Side-chain replacements in an antibody Fv designed against a Roadblock/LAMTOR2 protein

The target is a bacterial Roadblock/LAMTOR2 domain-containing protein.

Target sequence: MVLNEILVKLVEEGPLKKVILVDYDGFLIEKVGVEDKEDDLVAAIVRDLLEKIKKITRSSSNSLPIQGIFETTSGLVAFSFFPNNLALFGVSKDGVKIRDVWNSLSKMYKTIAEAL

Starting Fv, with VH and VL each numbered sequentially: VH: QVQLTESGPGLVAPSQSLSITCTVSGFSLTSHNVHWVRQPPGKGLEWLVVIYTSGDTDYNSALKSRLSISKDNSKSQVFLKMNSLQTDDTAMYYCARNSVMDYWGQGTTLTVSS VL: DIELTQSPATLSVTPGDSVSLSCRASQSVGSNLHWYQQKSHESPRLLIKYARRLESGIPSRFSGSGSGTDFTLSINSVETEDFGMYFCQQAYTSPLTFGGGTKLEIK

Predicted complex (target, then binder):
Amino acid sequence: MVLNEILVKLVEEGPLKKVILVDYDGFLIEKVGVEDKEDDLVAAIVRDLLEKIKKITRSSSNSLPIQGIFETTSGLVAFSFFPNNLALFGVSKDGVKIRDVWNSLSKMYKTIAEAL
Amino acid sequence: QVQLTESGPGLVAPSQSLSITCTVSGFSLTSHNVHWVRQPPGKGLEWLVVIYTSGDTDYNSALKSRLSISKDNSKSQVFLKMNSLQTDDTAMYYCARNSVMDYWGQGTTLTVSS
Amino acid sequence: DIELTQSPATLSVTPGDSVSLSCRASQSVGSNLHWYQQKSHESPRLLIKYARRLESGIPSRFSGSGSGTDFTLSINSVETEDFGMYFCQQAYTSPLTFGGGTKLEIK
Repeated sequence: MVLNEILVKLVEEGPLKKVILVDYDGFLIEKVGVEDKEDDLVAAIVRDLLEKIKKITRSSSNSLPIQGIFETTSGLVAFSFFPNNLALFGVSKDGVKIRDVWNSLSKMYKTIAEAL
Repeated sequence: QVQLTESGPGLVAPSQSLSITCTVSGFSLTSHNVHWVRQPPGKGLEWLVVIYTSGDTDYNSALKSRLSISKDNSKSQVFLKMNSLQTDDTAMYYCARNSVMDYWGQGTTLTVSS
Repeated sequence: DIELTQSPATLSVTPGDSVSLSCRASQSVGSNLHWYQQKSHESPRLLIKYARRLESGIPSRFSGSGSGTDFTLSINSVETEDFGMYFCQQAYTSPLTFGGGTKLEIK
């Protein structure tokens, strides 16, 4: 399955209204769904964000993947940092439960890792 | 049924300002972005501006000094204002939904002429 | 700004021919390249999204391929309703840009 098709499935069939895939060098690799102005900003900060997460969790590069969900008043924000210099960020559709987002992240990691 | 409908003045004199309205139905302006694109007669498509669900905007830098965009989510309307009109602003003006422009309005013609 | 160069500018064909239309980006746009059809006196119509994904309601004779900088729209066995203009568009970065178009016309 081509990488873009995986991301489109997450949006069209899954709990996310938007996903972006970025590399740790600050490049936006793919984006699917309803865009936001801030998408390029996420790409620019991804390495710094990962380094800070590693310090807080006392993790190293061998601890990848690192994934999680931020719950905000505006919805759920999902992230996954992969060992292969890639990170995914997604925003939930309205009314989506955190379990559904978490399940999608877990399935998606396996699928993306196999496509690389 | 998703629809976008543009309305504007049609004919305007040079140096004047205009407002073009995009009225949407079948979706919410809090869930989808709206773009403006124009097409001069017999020519290609030129992207002008987007207004995001958040109300944030991005403008084509070549036109930014003359354009402004706003919306009223409750009225399902997006407003494009263009100042200092010139004859080369003559074009069909479209609104479209999202950056993958899956729905377009029928367009409204603007003619800038003395 | 990302420039999209479409070729050929005009393609004259007989119904039943198969054709390919090219779109080249001045820098990588990943898969954020979309294809539109515009018939005379009509608004553009989305055909292919994300380089390869056929939009719902579009005939399967249309297909898209490519990633990065080189993209192709293919029409297998052109029908009379397919004549018109075809545009590619990148949505990778602002400003959004369109190619200059390819006119598909009857020979």

All structures and binding effects here are computed, and none has been tested experimentally.

Problem: The starting design is the first reference. Its VH Y52 rests against target loop residues E35, D36 and K37. How is predicted binding affected by Y52->Q?

Solution: Very negatively. The mutant cannot be placed reliably on the target. Glutamine probably lacks the broad face that the ring offers this loop.

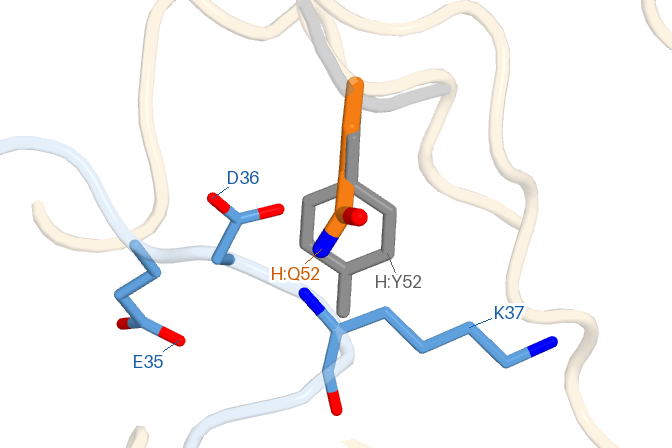
VH Y52->Q on the reference pose near target E35, D36 and K37, with the old side chain gray, the new one orange and target residues blue. Only one of the repeated predictions is pictured each time, with dashes for its possible hydrogen bonds; only those that persist from model to model count as bonds in the text.

Problem: VH D56 lies against target K37, while VL R53 contacts target V8 and forms a salt bridge with E12. Might a mutant with D56->P and R53->E be expected to bind more poorly?

Solution: Yes, much more poorly, with no dependable binding mode. Proline may distort CDR-H2, and glutamate may repel target E12, but their effects cannot be separated.

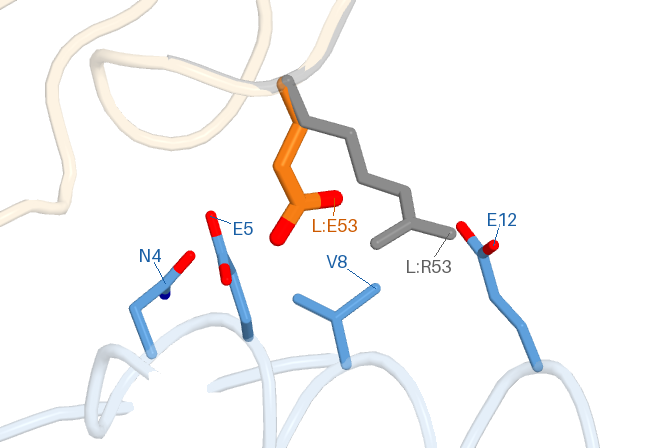
VL R53->E on the reference pose near target N4, E5, V8 and E12.

Problem: VL Y50 sits against target V8 and V32 and hydrogen-bonds to the G33 backbone. Does Y50->W help or hurt predicted binding?

Solution: It hurts greatly, leaving the pose uncertain. Tryptophan may be too bulky for this spot between helix and strand.

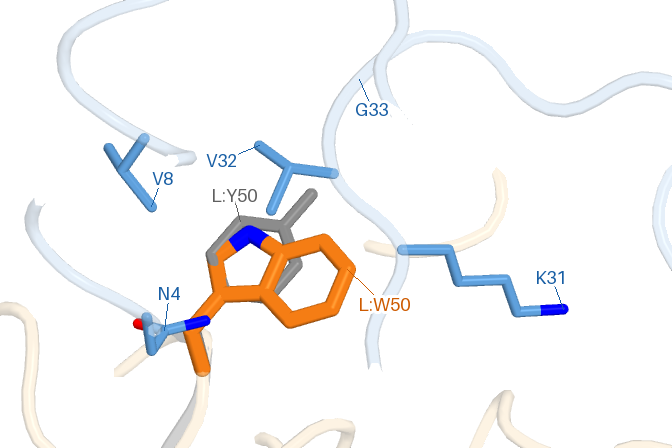
VL Y50->W on the reference pose near target N4, V8 and K31 to G33.

Problem: VH N98, in CDR-H3, only grazes target V34. What does N98->E do to modeled binding?

Solution: It improves it, and this mutant becomes the reference. Glutamate settles against V34, probably because its extra methylene gives it the reach.

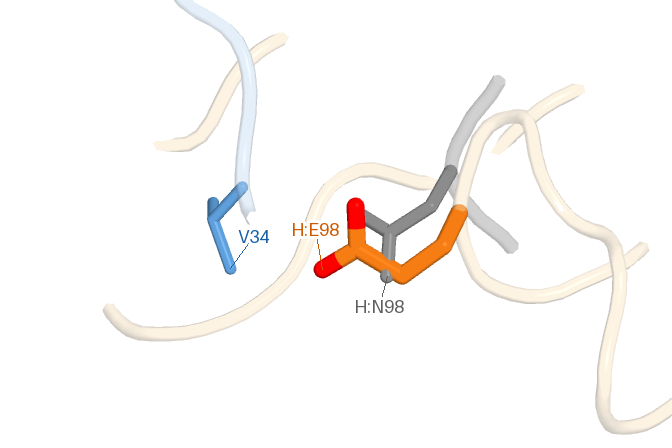
VH N98->E beside target V34.

Problem: VL G30, in CDR-L1, makes marginal contact with target E30. Might the G30->R mutant be expected to bind more poorly?

Solution: Yes, far more poorly. Arginine looks like a natural partner for glutamate, yet no credible complex emerges, and the contacts do not explain why.

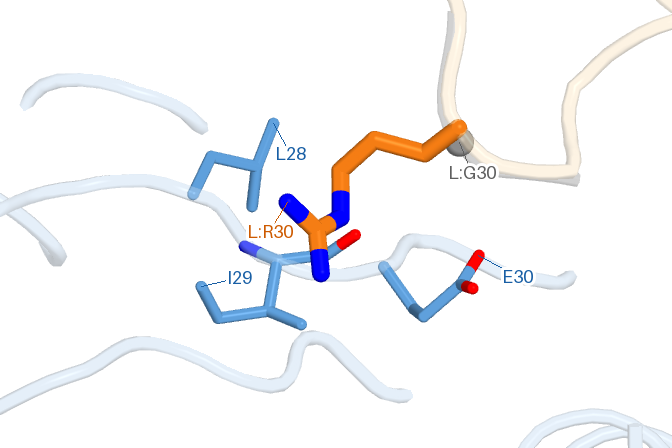
VL G30->R on the reference pose near target L28, I29 and E30.

Problem: VH Y52 covers target E35 to K37, and VL G30 brushes target E30. Does combining Y52->F with G30->R help or hurt in the model?

Solution: It hurts greatly, and the placement is unreliable. G30->R does that alone, so the value of the tyrosine hydroxyl remains unknown.

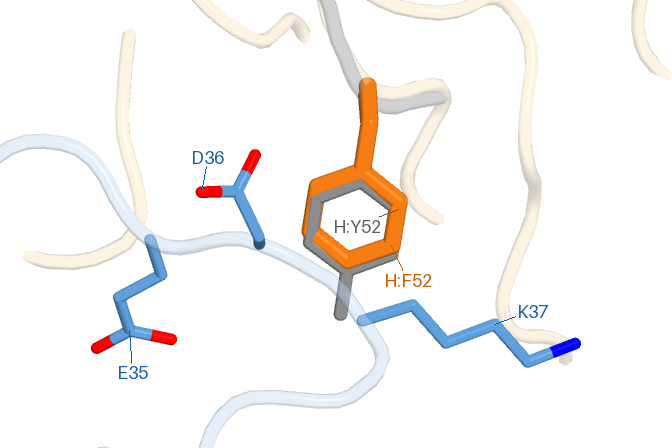
VH Y52->F on the reference pose near target E35, D36 and K37.

Problem: VL R52, in CDR-L2, lightly touches target V2 and E5. How is predicted binding affected by R52->N?

Solution: It isn't, really, and the reference stays. Asparagine just grazes target N4 and E5, so one faint contact seems to replace another.

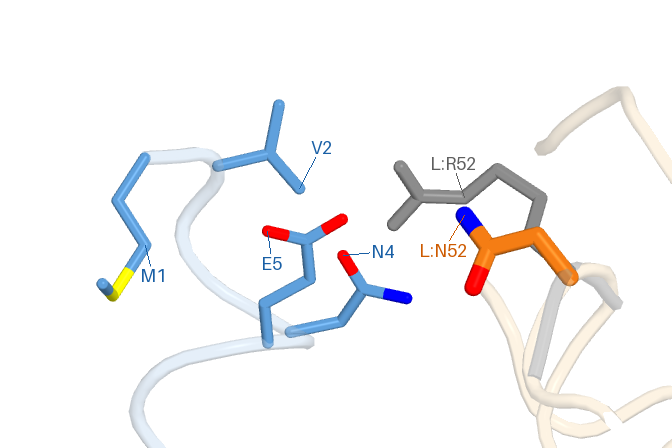
VL R52->N near target M1, V2, N4 and E5.

Problem: VL Y50 contacts target V8, V32 and the G33 backbone. Might the Y50->F mutant be expected to bind more poorly?

Solution: Yes, much more poorly, with no trustworthy pose. Only the hydroxyl is removed, which suggests that a ring alone is insufficient here.

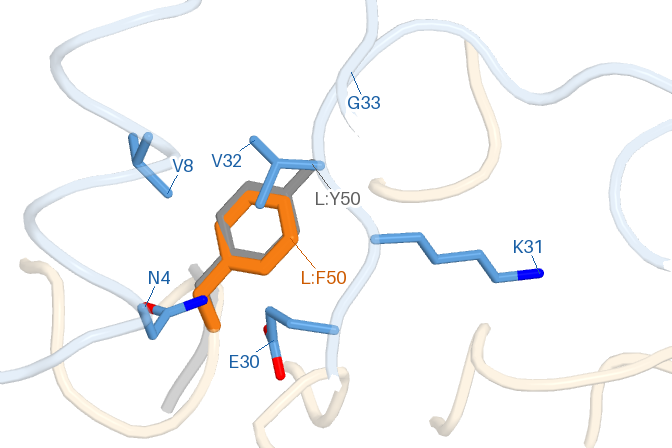
VL Y50->F on the reference pose near target N4, V8 and E30 to G33.

Problem: VL Y92, in CDR-L3, leans on target L28 and hydrogen-bonds to its backbone, while its own backbone bonds to target K31. Does Y92->D help or hurt predicted binding?

Solution: It hurts greatly. The K31 bond survives, but both L28 contacts vanish, as does the backbone bond from VL S31 to target E30. Aspartate is probably too short and polar to cover leucine.

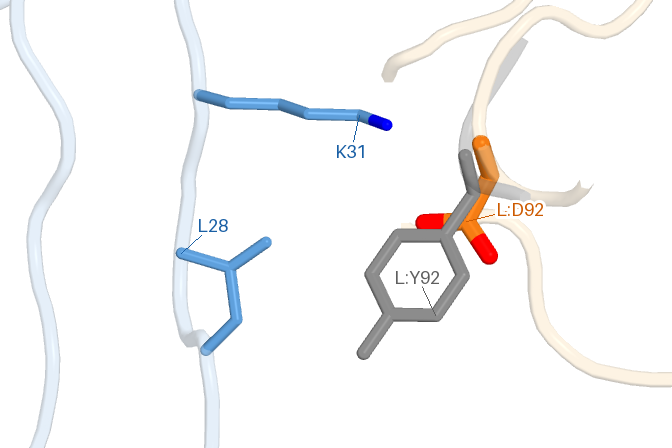
VL Y92->D near target L28 and K31.

Problem: VH S99 hydrogen-bonds to target E35. How does modeled binding respond to S99->Y?

Solution: Very negatively; the Fv finds no convincing position. Tyrosine keeps a hydroxyl, but its ring probably crowds a site that suits serine.

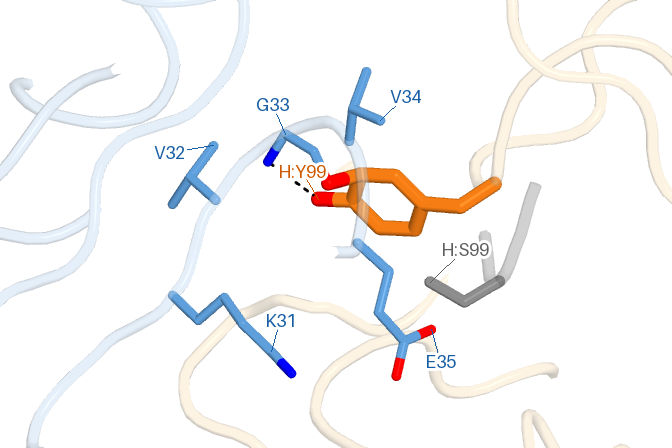
VH S99->Y on the reference pose near target K31 to E35.

Problem: VH E98 rests on target V34, and VL A91 skims target K31 and E35. Might a mutant with E98->D and A91->T be expected to bind more poorly?

Solution: Yes, poorer binding is expected. D98 hardly reaches V34, and VL S31 loses its backbone bond to target E30. This is despite a T91 backbone bond to target K31, a bond from VH S31 to target D94, and contact between VL Y50 and target N4. The shorter side chain at 98 is a plausible cause, though neither replacement is isolated.

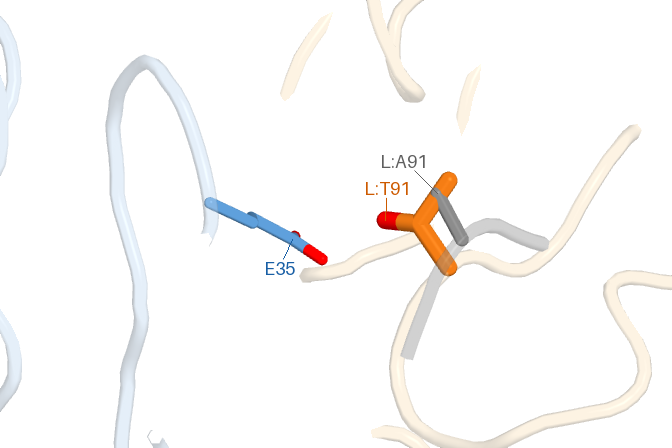
VL A91->T near target E35.

Problem: VL R53 lies on target V8 and pairs with E12. Does R53->I help or hurt predicted binding?

Solution: It helps, and the mutant becomes the reference. Isoleucine gives up the salt bridge and nestles against target E5 and V8. A compact nonpolar fit on this helix seems worth more than that charge pair.

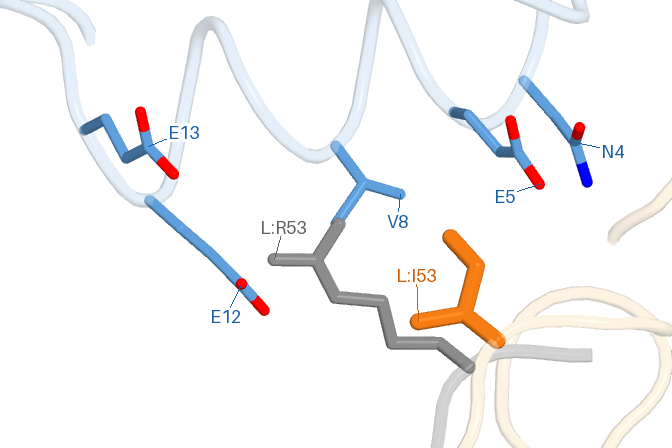
VL R53->I near target N4, E5, V8, E12 and E13.

Problem: VL G30 now grazes target I29 and E30, and VL R52 lies against target V2, N4 and E5. How is predicted binding affected by G30->R together with R52->N?

Solution: Positively, and both enter the reference. R30 hydrogen-bonds to the target L28 backbone and rests on I29, while N52 bonds to target N4, although VL N32 loses a bond to the target K31 backbone. Earlier, G30->R alone was very damaging and R52->N neutral. The gain may depend on their pairing, on the newly present VL I53, or on both.

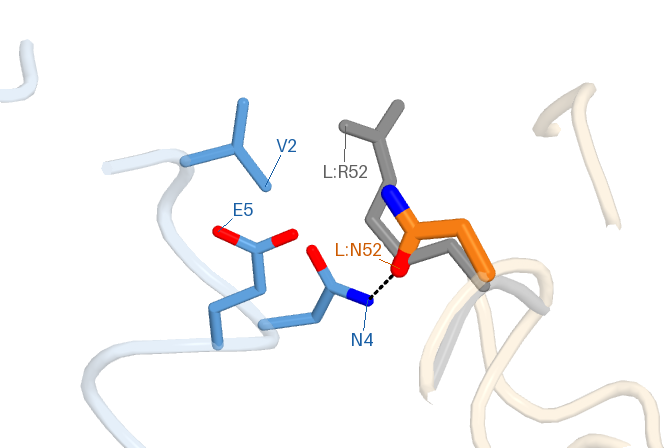
VL R52->N near target V2, N4 and E5.

Problem: VL Y50 now bonds through its backbone to target N4 and still covers V8 and V32. Might the Y50->I mutant be expected to bind more poorly?

Solution: Yes, far more poorly, and its position is unresolved. As with tryptophan and phenylalanine, hydrophobicity apparently cannot stand in for tyrosine's shape and hydroxyl.

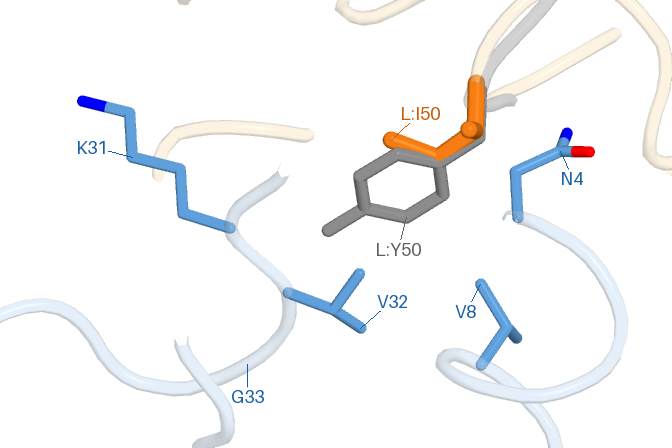
VL Y50->I on the reference pose near target N4, V8 and K31 to G33.

Problem: VL I53 sits against target E5 and V8. Does I53->F help or hurt in the model?

Solution: It hurts greatly. The pose shifts, F53 holds no lasting target contact, and VL Y92 no longer leans on target L28. The rigid ring probably fits the helix poorly.

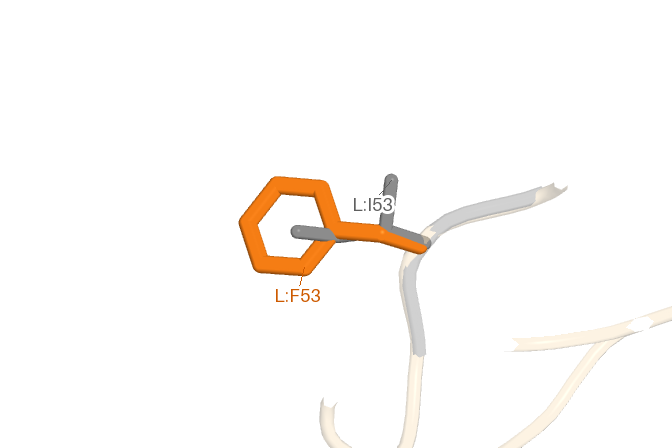
VL I53->F with the reference laid onto the mutant's pose, and no target residue close enough to draw.

Problem: VH H32, in CDR-H1, is at the edge of contact with target V34. What does H32->S do to predicted binding?

Solution: Very little, so the reference keeps histidine. Serine makes no consistent target contact, suggesting that this position contributes little.

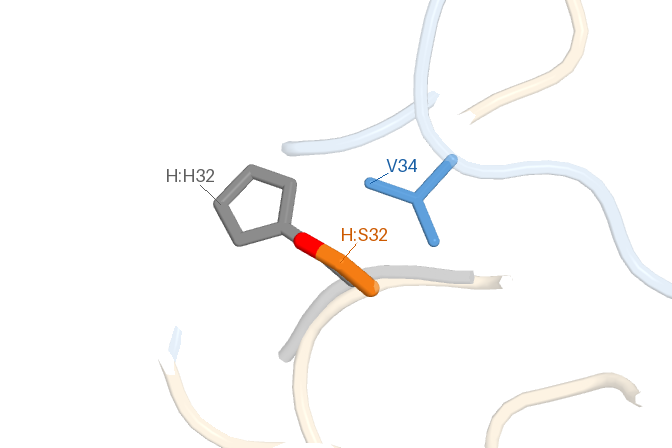
VH H32->S near target V34.

Problem: VL Y50 contacts target N4, V8 and V32, and VL Y92 contacts target L28 and K31. Might a mutant with Y50->I and Y92->R be expected to bind more poorly?

Solution: Yes, much more poorly, with no reliable complex. Y50->I is enough for that alone, so arginine at 92 cannot be judged, beyond offering no rescue.

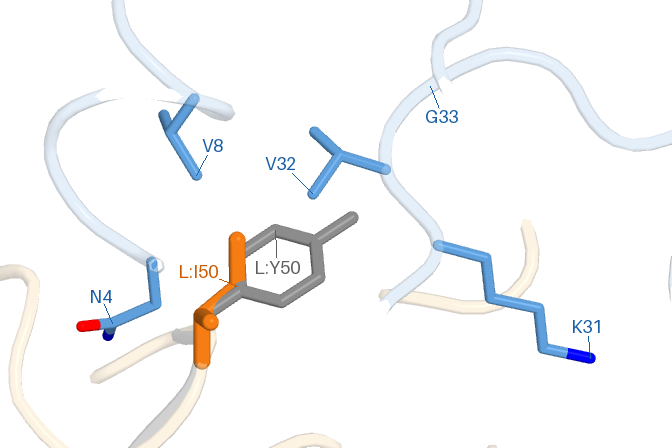
VL Y50->I, from the double mutant, on the reference pose near target N4, V8 and K31 to G33.

The best design overall carries VH N98->E with VL G30->R, R52->N and R53->I. Its interface is modeled with confidence, and it is predicted to bind far better than the start.

Final Fv: VH: QVQLTESGPGLVAPSQSLSITCTVSGFSLTSHNVHWVRQPPGKGLEWLVVIYTSGDTDYNSALKSRLSISKDNSKSQVFLKMNSLQTDDTAMYYCARESVMDYWGQGTTLTVSS VL: DIELTQSPATLSVTPGDSVSLSCRASQSVRSNLHWYQQKSHESPRLLIKYANILESGIPSRFSGSGSGTDFTLSINSVETEDFGMYFCQQAYTSPLTFGGGTKLEIK

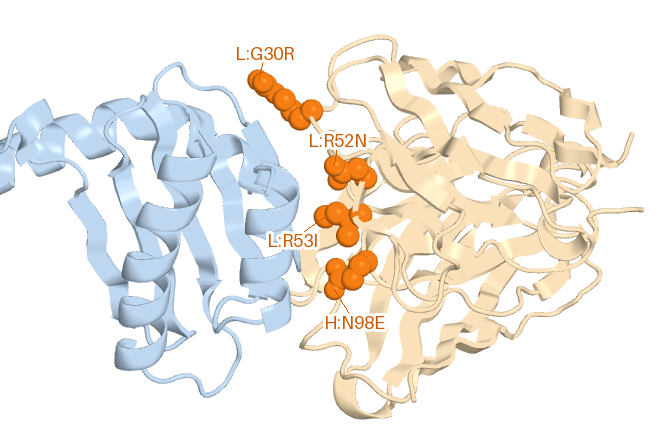
The final complex, with the target pale blue, the Fv pale orange and side chains that differ from the start as orange spheres.

On the target helix, the predictions favor tyrosine at VL 50, bridging V8 and strand residue V32, and a compact aliphatic side chain at VL 53 against E5 and V8. VL K49 retains a salt bridge to target E12. Along target L28 to K31, they favor tyrosine at VL 92, with hydrogen bonds from VL S31 and A91. Arginine at VL 30 is favored only in the company of VL N52 and I53.

At the target loop from V34 to K37, the predictions favor glutamate's reach at VH 98, a small hydrogen-bonding side chain at VH 99 and tyrosine at VH 52, supported by contacts from VH N33, D56 and T57. They argue against replacing VL Y50, trading VL Y92 or VH Y52 for smaller polar residues, and putting aromatic bulk at VH 99 or VL 53.